The target was an Lcl C-terminal domain-containing protein from Bacteroidota.

Target sequence: MKKLVLIPFFFLCMKGNAQSIYTEILSKTVLIDGLEVPKQDFPIQMTWKEAKTVCDSLGNGWRLPNLEELNILYRNQQSIGGFAKCPDCYYWSNRIIKKDETIGWFKDFDKGYIIFQPRNNPKKRVRIVRNWILE

Starting nanobody binder, numbered sequentially along the chain: QVQLQESGGGLVQAGGSLRLSCAASGNISSSYDMGWYRQAPGKEREFVAAILSSGVTDYADSVKGRFTISRDNAKNTVYLQMNSLKPEDTAVYYCASGDAKYWGQGTQVTVSS

This is the structural model for those sequences.
């Protein structure tokens, strides 16, 4: 009897949909101050750990911006485009307090402040970056 | 209902020290997370230090090892001890709640060379 080599239907459907969404986001980018930046946010707000996990799965140097890179994105938000308006205008950085993934730093893209919110594992917006000049 | 008042700013020579205080009034409890921020002329307001209600602290890289944040819950006051001050530490210093809902009006720190 020949062995059937089929990937489970459930697994293929889930993987295909997730890759399609992020592949579309990553297909259009701009270059700003040594960064490559997609023109869109992630499709949903996430906890810091969820956002980190997605970035890790994307690979290819994609990551959460550090605090200074968030400042670059904020100053250039009109030319980059696609940033949300308040009240949901808060964007994750890669910074957490003492390796506690529930206490992340984020930026208010209206007022420009760097803020932290350590309680209730909040969900915020994600705009990723990577280095433009790769070796 | 909640008011934050910074004090302790001033002029100091490089290498010197200052201690900033942030007194809270109203219904701000010791369960609030608190932070210090600073803003130099023509620059964006930047994070300096945080203290959580748990007592956990964090610092900007530029001040780590030189600045210490602490709190006295009995006095409802947060402190920033600033040692080994540099001219680049010159700024208006603000205290704020961690959710950025409440801010003080700021205190000037000027470090001369």
């Amino acid at each position: 009897m020949k062995k059937l080599v089929l990937i489970p239907f459930f697994f293929l459907c889930m993987k295909g949909n997730a890759q399609s969404i992020y592949t579309e986001i990553l297909s259009k980018t701009v270059l700003i101050d040594g960064l490559e930046v997609p023109k869109q946010d992630f499709p949903i707000q996430m906890t810091w750990k969820e956002a980190k996990t997605v970035c890790d799965s994307l690979g290819n140097g994609w990551r959460l911006p550090n605090l200074e890179e968030l400042n670059i994105l904020y100053r250039n938000q009109q030319s980059i485009g696609g940033f949300a308006k308040c009240p949901d205008c808060y964007y994750w950085s890669n910074r957490i307090i003492k390796k506690d993934e529930t206490i992340g730093w984020f930026k208010d893209f209206d007022k420009g402040y760097i803020i932290f919110q350590p309680r209730n594992n909040p969900k915020k917006r994600v705009r990723i970056v990577r280095n433009w000049i790769l070796e | 209902q909640v008011q934050l008042q910074e004090s302790g700013g001033g002029l100091v020579q490089a290498g010197g020290s200052l201690r900033l205080s942030c007194a809270a009034s109203g219904n701000i409890s010791s369960s609030y997370d608190m932070g210090w921020y600073r803003q130099a002329p023509g620059k964006e307001r930047e994070f300096v230090a945080a203290i959580l209600s748990s007592g956990v602290t964090d610092y900007a890289d530029s001040v780590k090892g030189r600045f210490t944040i602490s709190r006295d819950n009995a006095k409802n006051t947060v402190y920033l001890q600033m040692n080994s001050l540099k001219p680049e530490d010159t700024a208006v210093y603000y205290c704020a709640s961690g959710d950025a809902k409440y801010w003080g009006q700021g205190t000037q720190v000027t470090v001369s060379s």

All structures and outcomes here were computed, and none was tested by experiment.

## Round 1: Tyr32Asn

Tyr32Asn, in the binder's CDR1, was strongly favored by the calculation and became the incumbent. Neither the tyrosine nor the smaller, polar asparagine made a lasting contact with the target. Elsewhere, the binder's Tyr37 and Phe47 came to rest against target Ile114, and its Gly98 formed a backbone-to-backbone hydrogen bond with target Phe116. The benefit was probably indirect, with the loss of the ring letting the binder settle against this target strand.

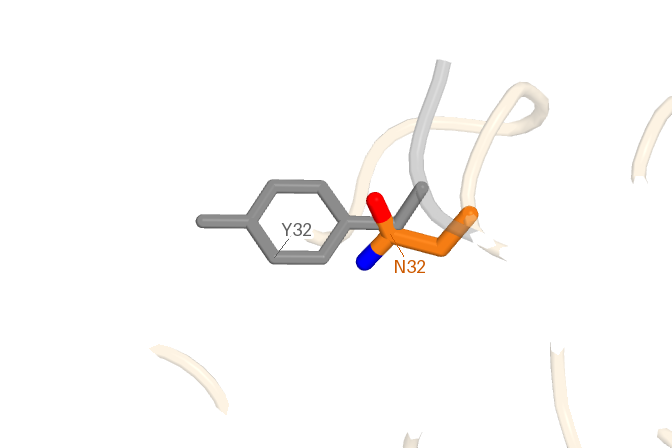
Tyr32Asn, with no target residue near enough to draw; close-ups show the old side chain in gray, the new one in orange and target residues in blue. Here and below, any dashes link polar atoms that lie close in one sampled model; only those that persist from model to model count as bonds in the text.

## Round 2: Asp58Phe

With Asp58Phe in CDR2, predicted binding was greatly reduced. The aspartate had formed a salt bridge with target Arg95 and lain against Ile97 in the same loop. The variant could not be placed reliably on the target. Phenylalanine might have suited the isoleucine, but it offered the arginine no negative charge, a likely cause of the loss. The incumbent kept Asp58.

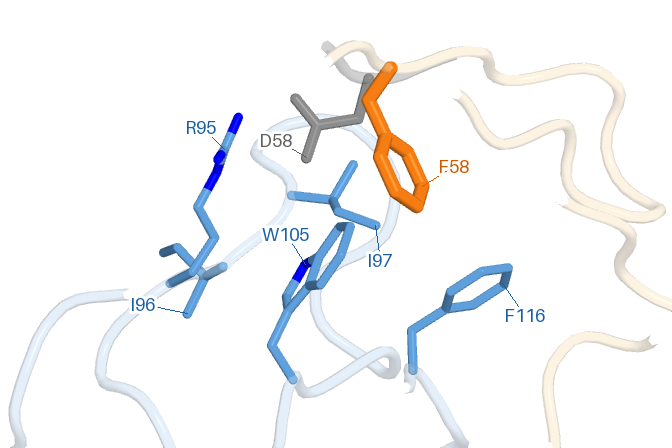
Asp58Phe with target Arg95, Ile96, Ile97, Trp105 and Phe116.

## Round 3: Leu52Asp

Leu52Asp, also in CDR2, was predicted to be highly damaging. The leucine had nestled among target Ile97, Asp100, Ile103 and Phe116, a mostly nonpolar patch, and no dependable binding geometry emerged without it. A carboxylate is costly to bury among hydrocarbon side chains, and here it may also have been repelled by target Asp100. Leu52 stayed.

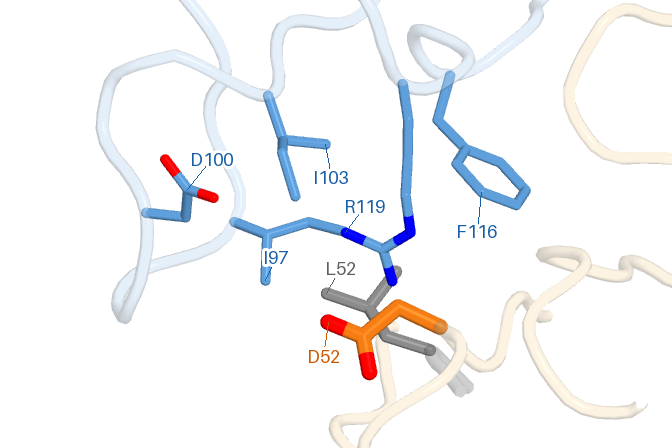
Leu52Asp with target Ile97, Asp100, Ile103, Phe116 and Arg119.

## Round 4: Ser54Gly

The CDR2 substitution Ser54Gly was strongly disfavored by the calculation and was dropped. The serine had only grazed target Asp100, and glycine made no persistent contact. The binder's Asp33 and Ser53 gained polar contacts with target Arg119, and its Ala50 met target Trp105. However, the packing of binder Tyr37 on target Ile114 disappeared, as did the backbone bond from binder Gly98 to target Phe116. A more flexible CDR2 may have shifted the whole binder.

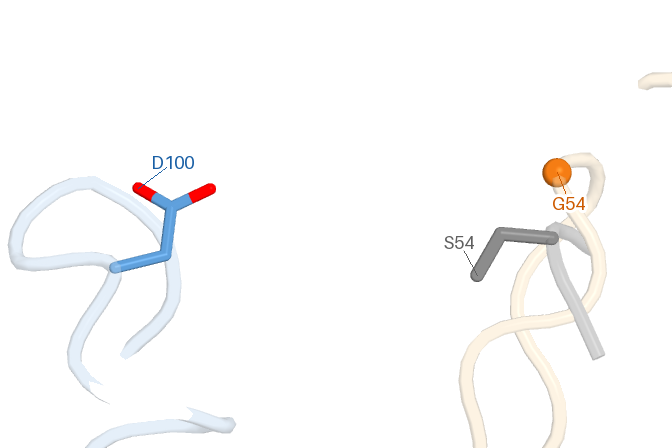
Ser54Gly with target Asp100.

## Round 5: Asp99Gln

Asp99Gln, in CDR3, was predicted to bind much worse than the incumbent and was set aside. The aspartate had made only glancing contact with the target strand at Ile115, Phe116 and Gln117, yet with the longer, neutral glutamine the modelled complex became uncertain. Such light contacts did not explain so large a loss.

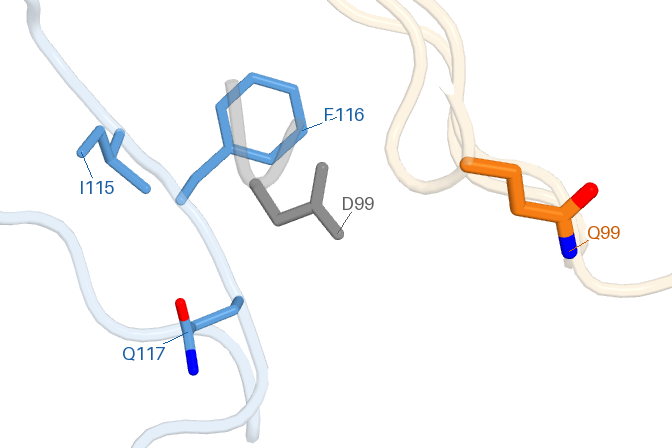
Asp99Gln laid onto the incumbent's pose, with target Ile115, Phe116 and Gln117.

## Round 6: Asp99Ile

For Asp99Ile, the calculation predicted a severely deleterious effect. A hydrophobic side chain might have complemented target Ile115 and Phe116, which the aspartate merely brushed, but no convincing complex was obtained. Aspartate may have helped shape CDR3 in a way that neither glutamine nor isoleucine could. The incumbent stood.

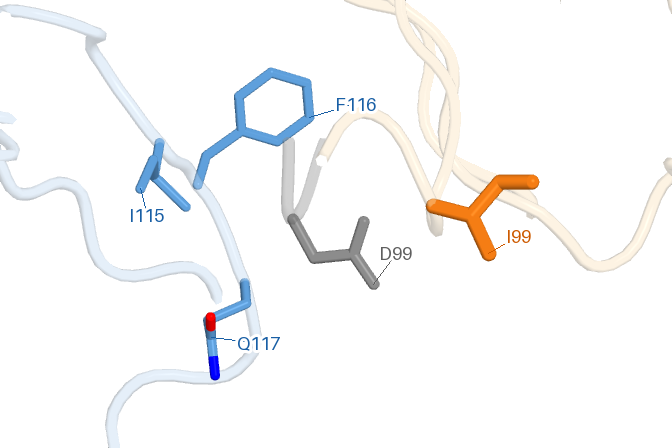
Asp99Ile placed on the incumbent's pose, with target Ile115, Phe116 and Gln117.

## Round 7: Ala100Gly

Ala100Gly, at the next CDR3 position, sharply reduced predicted binding. The alanine's methyl group had rested on target Ile115, which glycine hardly reached. The binder's Tyr37 moved from target Ile114 to Ile115, while its Ala50 and Asp58 gained contacts with target Trp105. Removing the methyl probably cost a small hydrophobic anchor and loosened the loop, so Ala100 was retained.

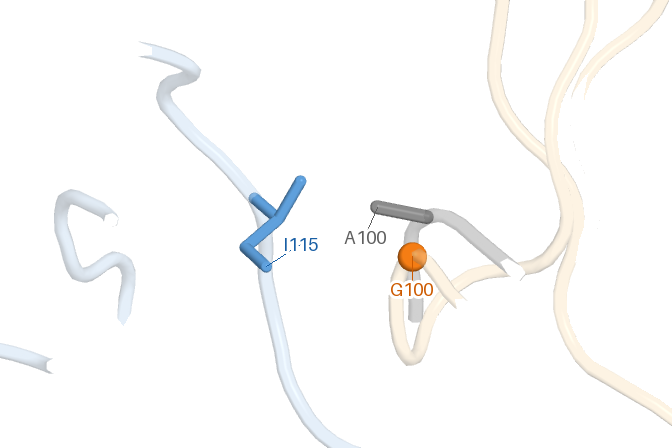
Ala100Gly with target Ile115.

## Round 8: Gly98Arg

The CDR3 substitution Gly98Arg was disfavored by the calculation and was not kept. Glycine had hydrogen-bonded to the backbone of target Phe116, whereas arginine lay against Phe116 and Pro118. The backbone bond passed to binder Asp99, which also bonded to target Gln117. Meanwhile, binder Tyr37 lost target Ile114, and binder Leu52 lost target Ile97. Making room for a side chain appeared to shift CDR3 along the strand, at the expense of packing elsewhere.

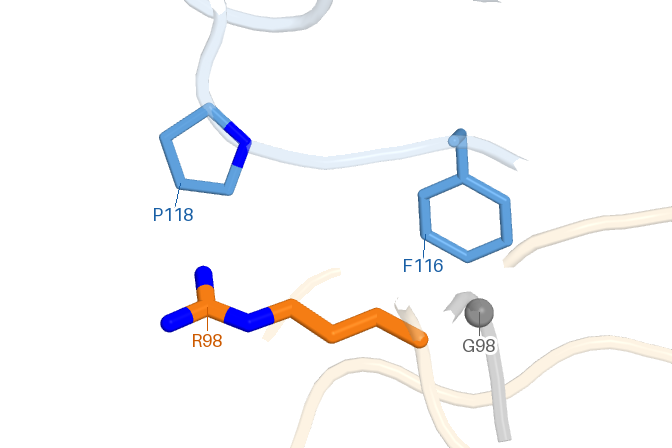
Gly98Arg with target Phe116 and Pro118.

## Round 9: Gly98Tyr

Gly98Tyr was predicted to be very damaging. In place of the glycine's close backbone pairing with target Phe116, the calculation found no trustworthy arrangement of the two proteins. A bulky, rigid ring was presumably harder to accommodate than the flexible arginine. The incumbent kept its glycine.

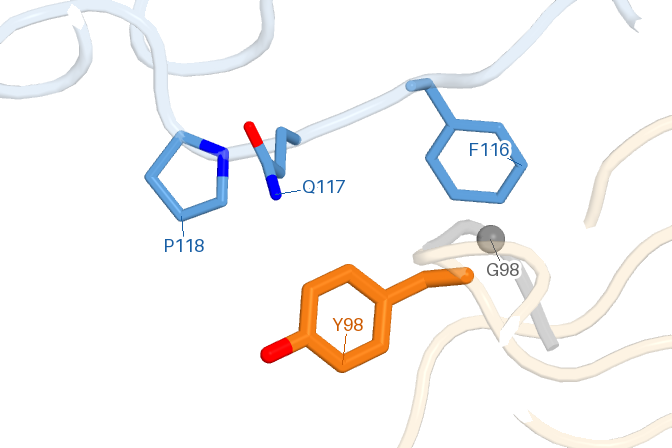
Gly98Tyr with target Phe116, Gln117 and Pro118.

## Round 10: Gly98Val

The Gly98Val variant was predicted to bind far worse and was discarded. Valine touched target Phe116 but did not preserve the backbone hydrogen bond. The binder's Leu52 also lost target Ile103, although its Asp33 gained a salt bridge with target Arg119. Together, the substitutions at position 98 suggested that glycine's lack of a side chain allowed the backbones to meet in the preferred way.

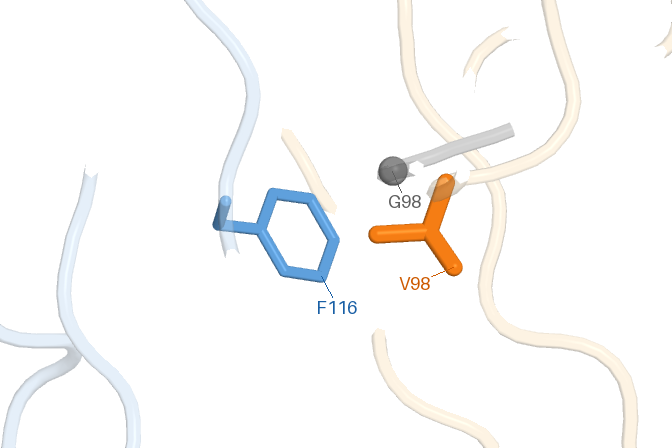
Gly98Val with target Phe116.

## Round 11: Asp99Val

Asp99Val was heavily disfavored by the calculation, leaving the incumbent in place. The aspartate's faint contacts with target Ile115, Phe116 and Gln117 gave way to an unreliable model of the complex. Valine is smaller than isoleucine but fared similarly, so excess length alone seemed unlikely to explain this position's sensitivity.

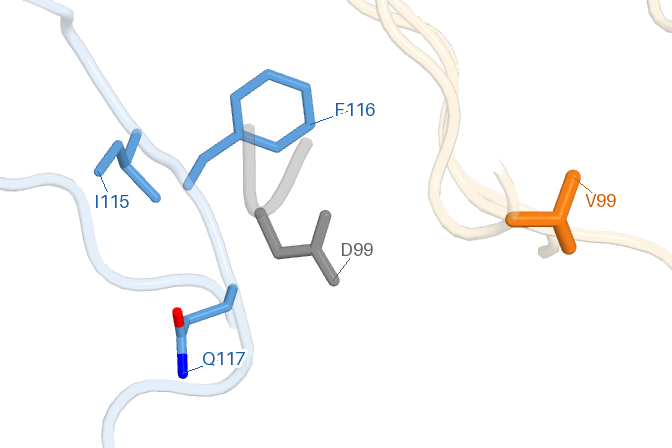
Asp99Val overlaid on the incumbent's pose, with target Ile115, Phe116 and Gln117.

## Round 12: Gly35Phe

With Gly35Phe, at the end of CDR1, predicted binding fell steeply. The glycine had sat just within reach of target Phe116. An added ring could in principle have stacked against that residue, but the variant had no well-defined position on the target. The glycine probably left space that the target's own ring needed, and it was retained.

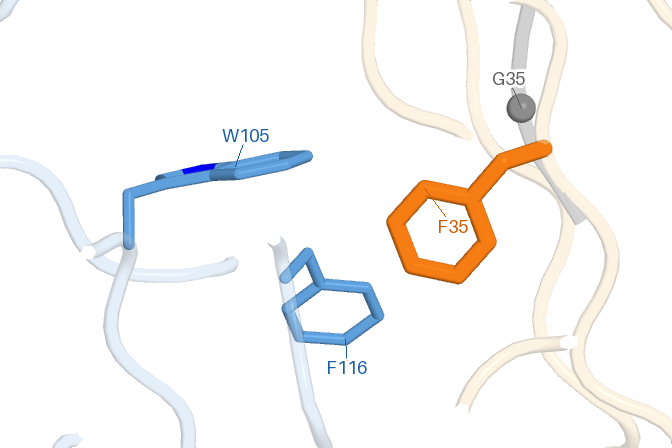
Gly35Phe with target Trp105 and Phe116.

## Round 13: Leu52Tyr

Leu52Tyr was predicted to be strongly deleterious and was not adopted. Leucine had fitted against target Ile97, Asp100, Ile103 and Phe116, whereas tyrosine yielded no credible bound structure. Although largely nonpolar, tyrosine is longer and flatter and carries a hydroxyl, any of which could have spoiled the fit.

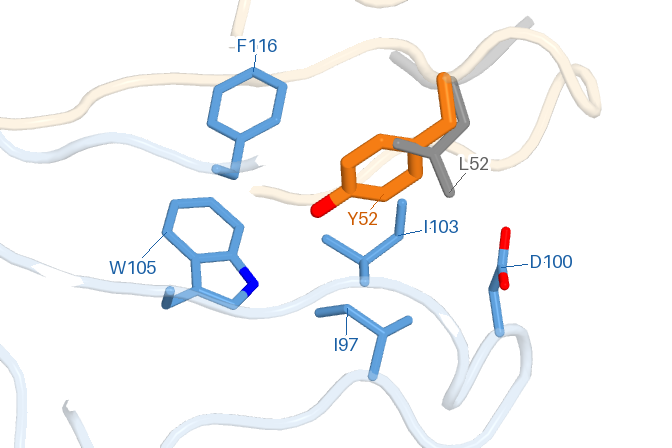
Leu52Tyr with target Ile97, Asp100, Ile103, Trp105 and Phe116.

## Round 14: Leu52Phe

Leu52Phe greatly reduced predicted binding. The ring kept leucine's contacts with target Ile97, Ile103 and Phe116 and exchanged Asp100 for Trp105. Binder Ser54 gained a hydrogen bond to target Asp100, but binder Tyr37 lost its packing on target Ile114. With aspartate and both aromatic residues disfavored, the patch appeared to need leucine's size and shape as well as its hydrophobicity. Leu52 remained.

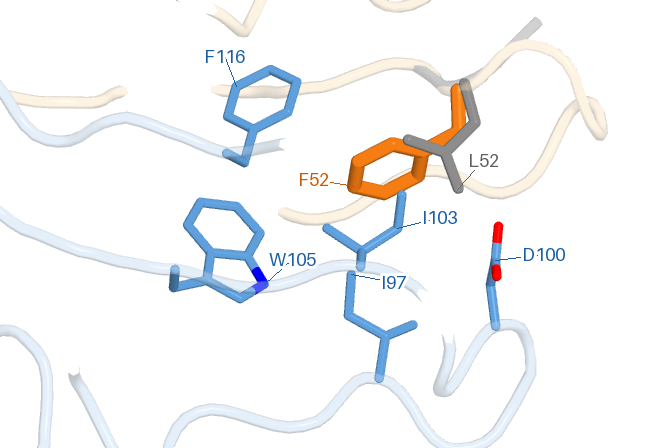
Leu52Phe with target Ile97, Asp100, Ile103, Trp105 and Phe116.

## Round 15: Asp99Glu

Asp99Glu, which kept the charge and added a methylene group, was predicted to bind much worse. Of the aspartate's light contacts, glutamate retained only target Ile115. The binder gained the same contacts with target Arg119 and Trp105 as in round 4. It lost packing on target Ile114 and Ile103, along with Gly98's backbone bond to target Phe116. Charge alone was therefore insufficient, and the loop may have depended on aspartate's particular geometry. Asp99 stayed.

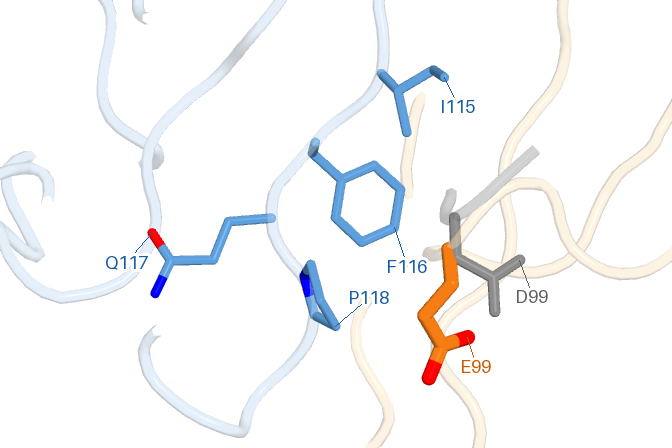
Asp99Glu with target Ile115, Phe116, Gln117 and Pro118.

## Round 16: Gly35Asp

The calculation strongly disfavored Gly35Asp, and the incumbent was unchanged. Where glycine had lightly touched target Phe116, aspartate left the binder's placement unresolved. Since a large nonpolar residue and a small charged one had both done poorly, lack of room was the simplest inference, perhaps compounded here by the burial of a charge.

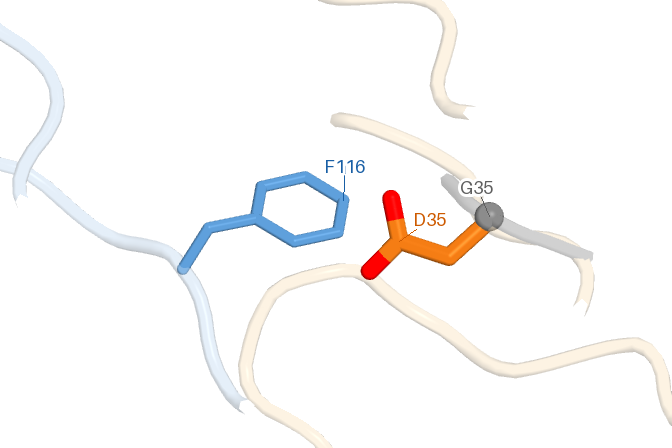
Gly35Asp set on the incumbent's pose, with target Phe116.

## Round 17: Asp33Asn

Asp33Asn, in CDR1, improved predicted binding and became the incumbent. Both side chains lay against target Phe116, and the binder's Phe47 gained a contact with Leu67 in a target helix. Asparagine has nearly the shape of aspartate without its charge, which may have made it easier to bury beside an aromatic ring. The starting design's salt bridge from this position to target Arg119 thus appeared dispensable.

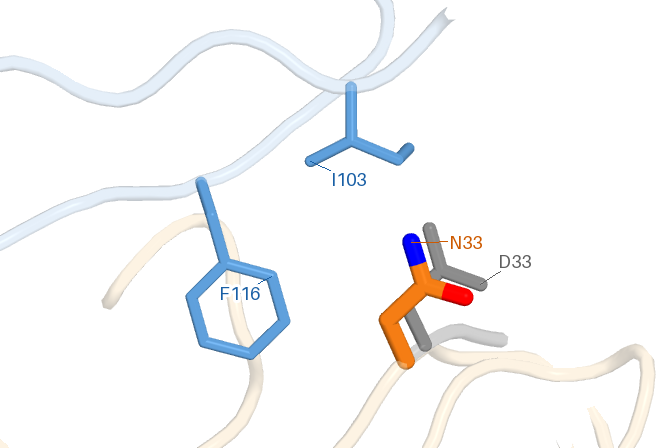
Asp33Asn with target Ile103 and Phe116.

## What the predictions favored

The best design carried Tyr32Asn + Asp33Asn. It was predicted to bind far better than the starting nanobody, and its interface was modelled with confidence.

Final sequence: QVQLQESGGGLVQAGGSLRLSCAASGNISSSNNMGWYRQAPGKEREFVAAILSSGVTDYADSVKGRFTISRDNAKNTVYLQMNSLKPEDTAVYYCASGDAKYWGQGTQVTVSS

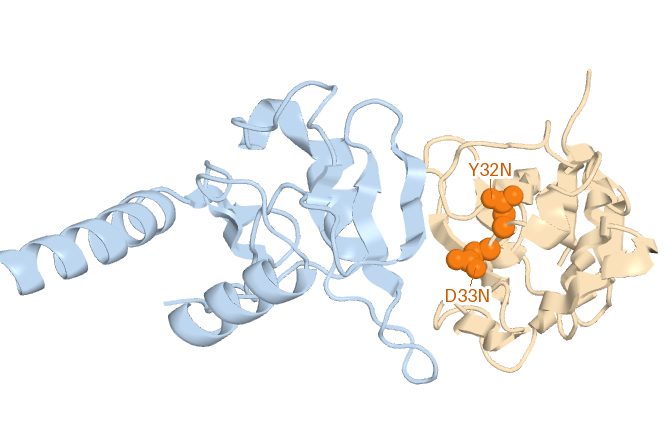
The whole final complex, with the target in pale blue, the binder in pale orange and the side chains that differ from the start as orange spheres.

The interface centered on the target strand from Tyr113 to Gln117. Along it, the predictions favored compact binder residues: glycine at 98 for backbone pairing with target Phe116, glycine at 35 beside the same residue, and alanine at 100 against target Tyr113 and Ile115. Neutral asparagine was preferred at binder position 33, against target Phe116, and asparagine outperformed tyrosine at 32 without steady target contact.

In CDR2, the predictions favored the branched, nonpolar Leu52 against target Ile97, Ile103 and Phe116, and the acidic Asp58 opposite target Arg95. The binder's framework supplied further contacts that were never varied. Its Tyr37 met target Ile114, its Phe47 met target Leu67 and Trp105, its Trp103 met target Tyr113, and its Glu44 formed a salt bridge with target Arg75.

The changes to avoid were added side chains at binder positions 35 and 98, negative charge or aromatic bulk at 52, phenylalanine at 58, and glycine at 54 or 100. Binder Asp99 was preferred over every replacement tried, despite its slight contacts. Overall, the predictions favored preserving the close fit along the target strand, especially at Ile114 and Phe116, over gaining polar contacts with target Arg119.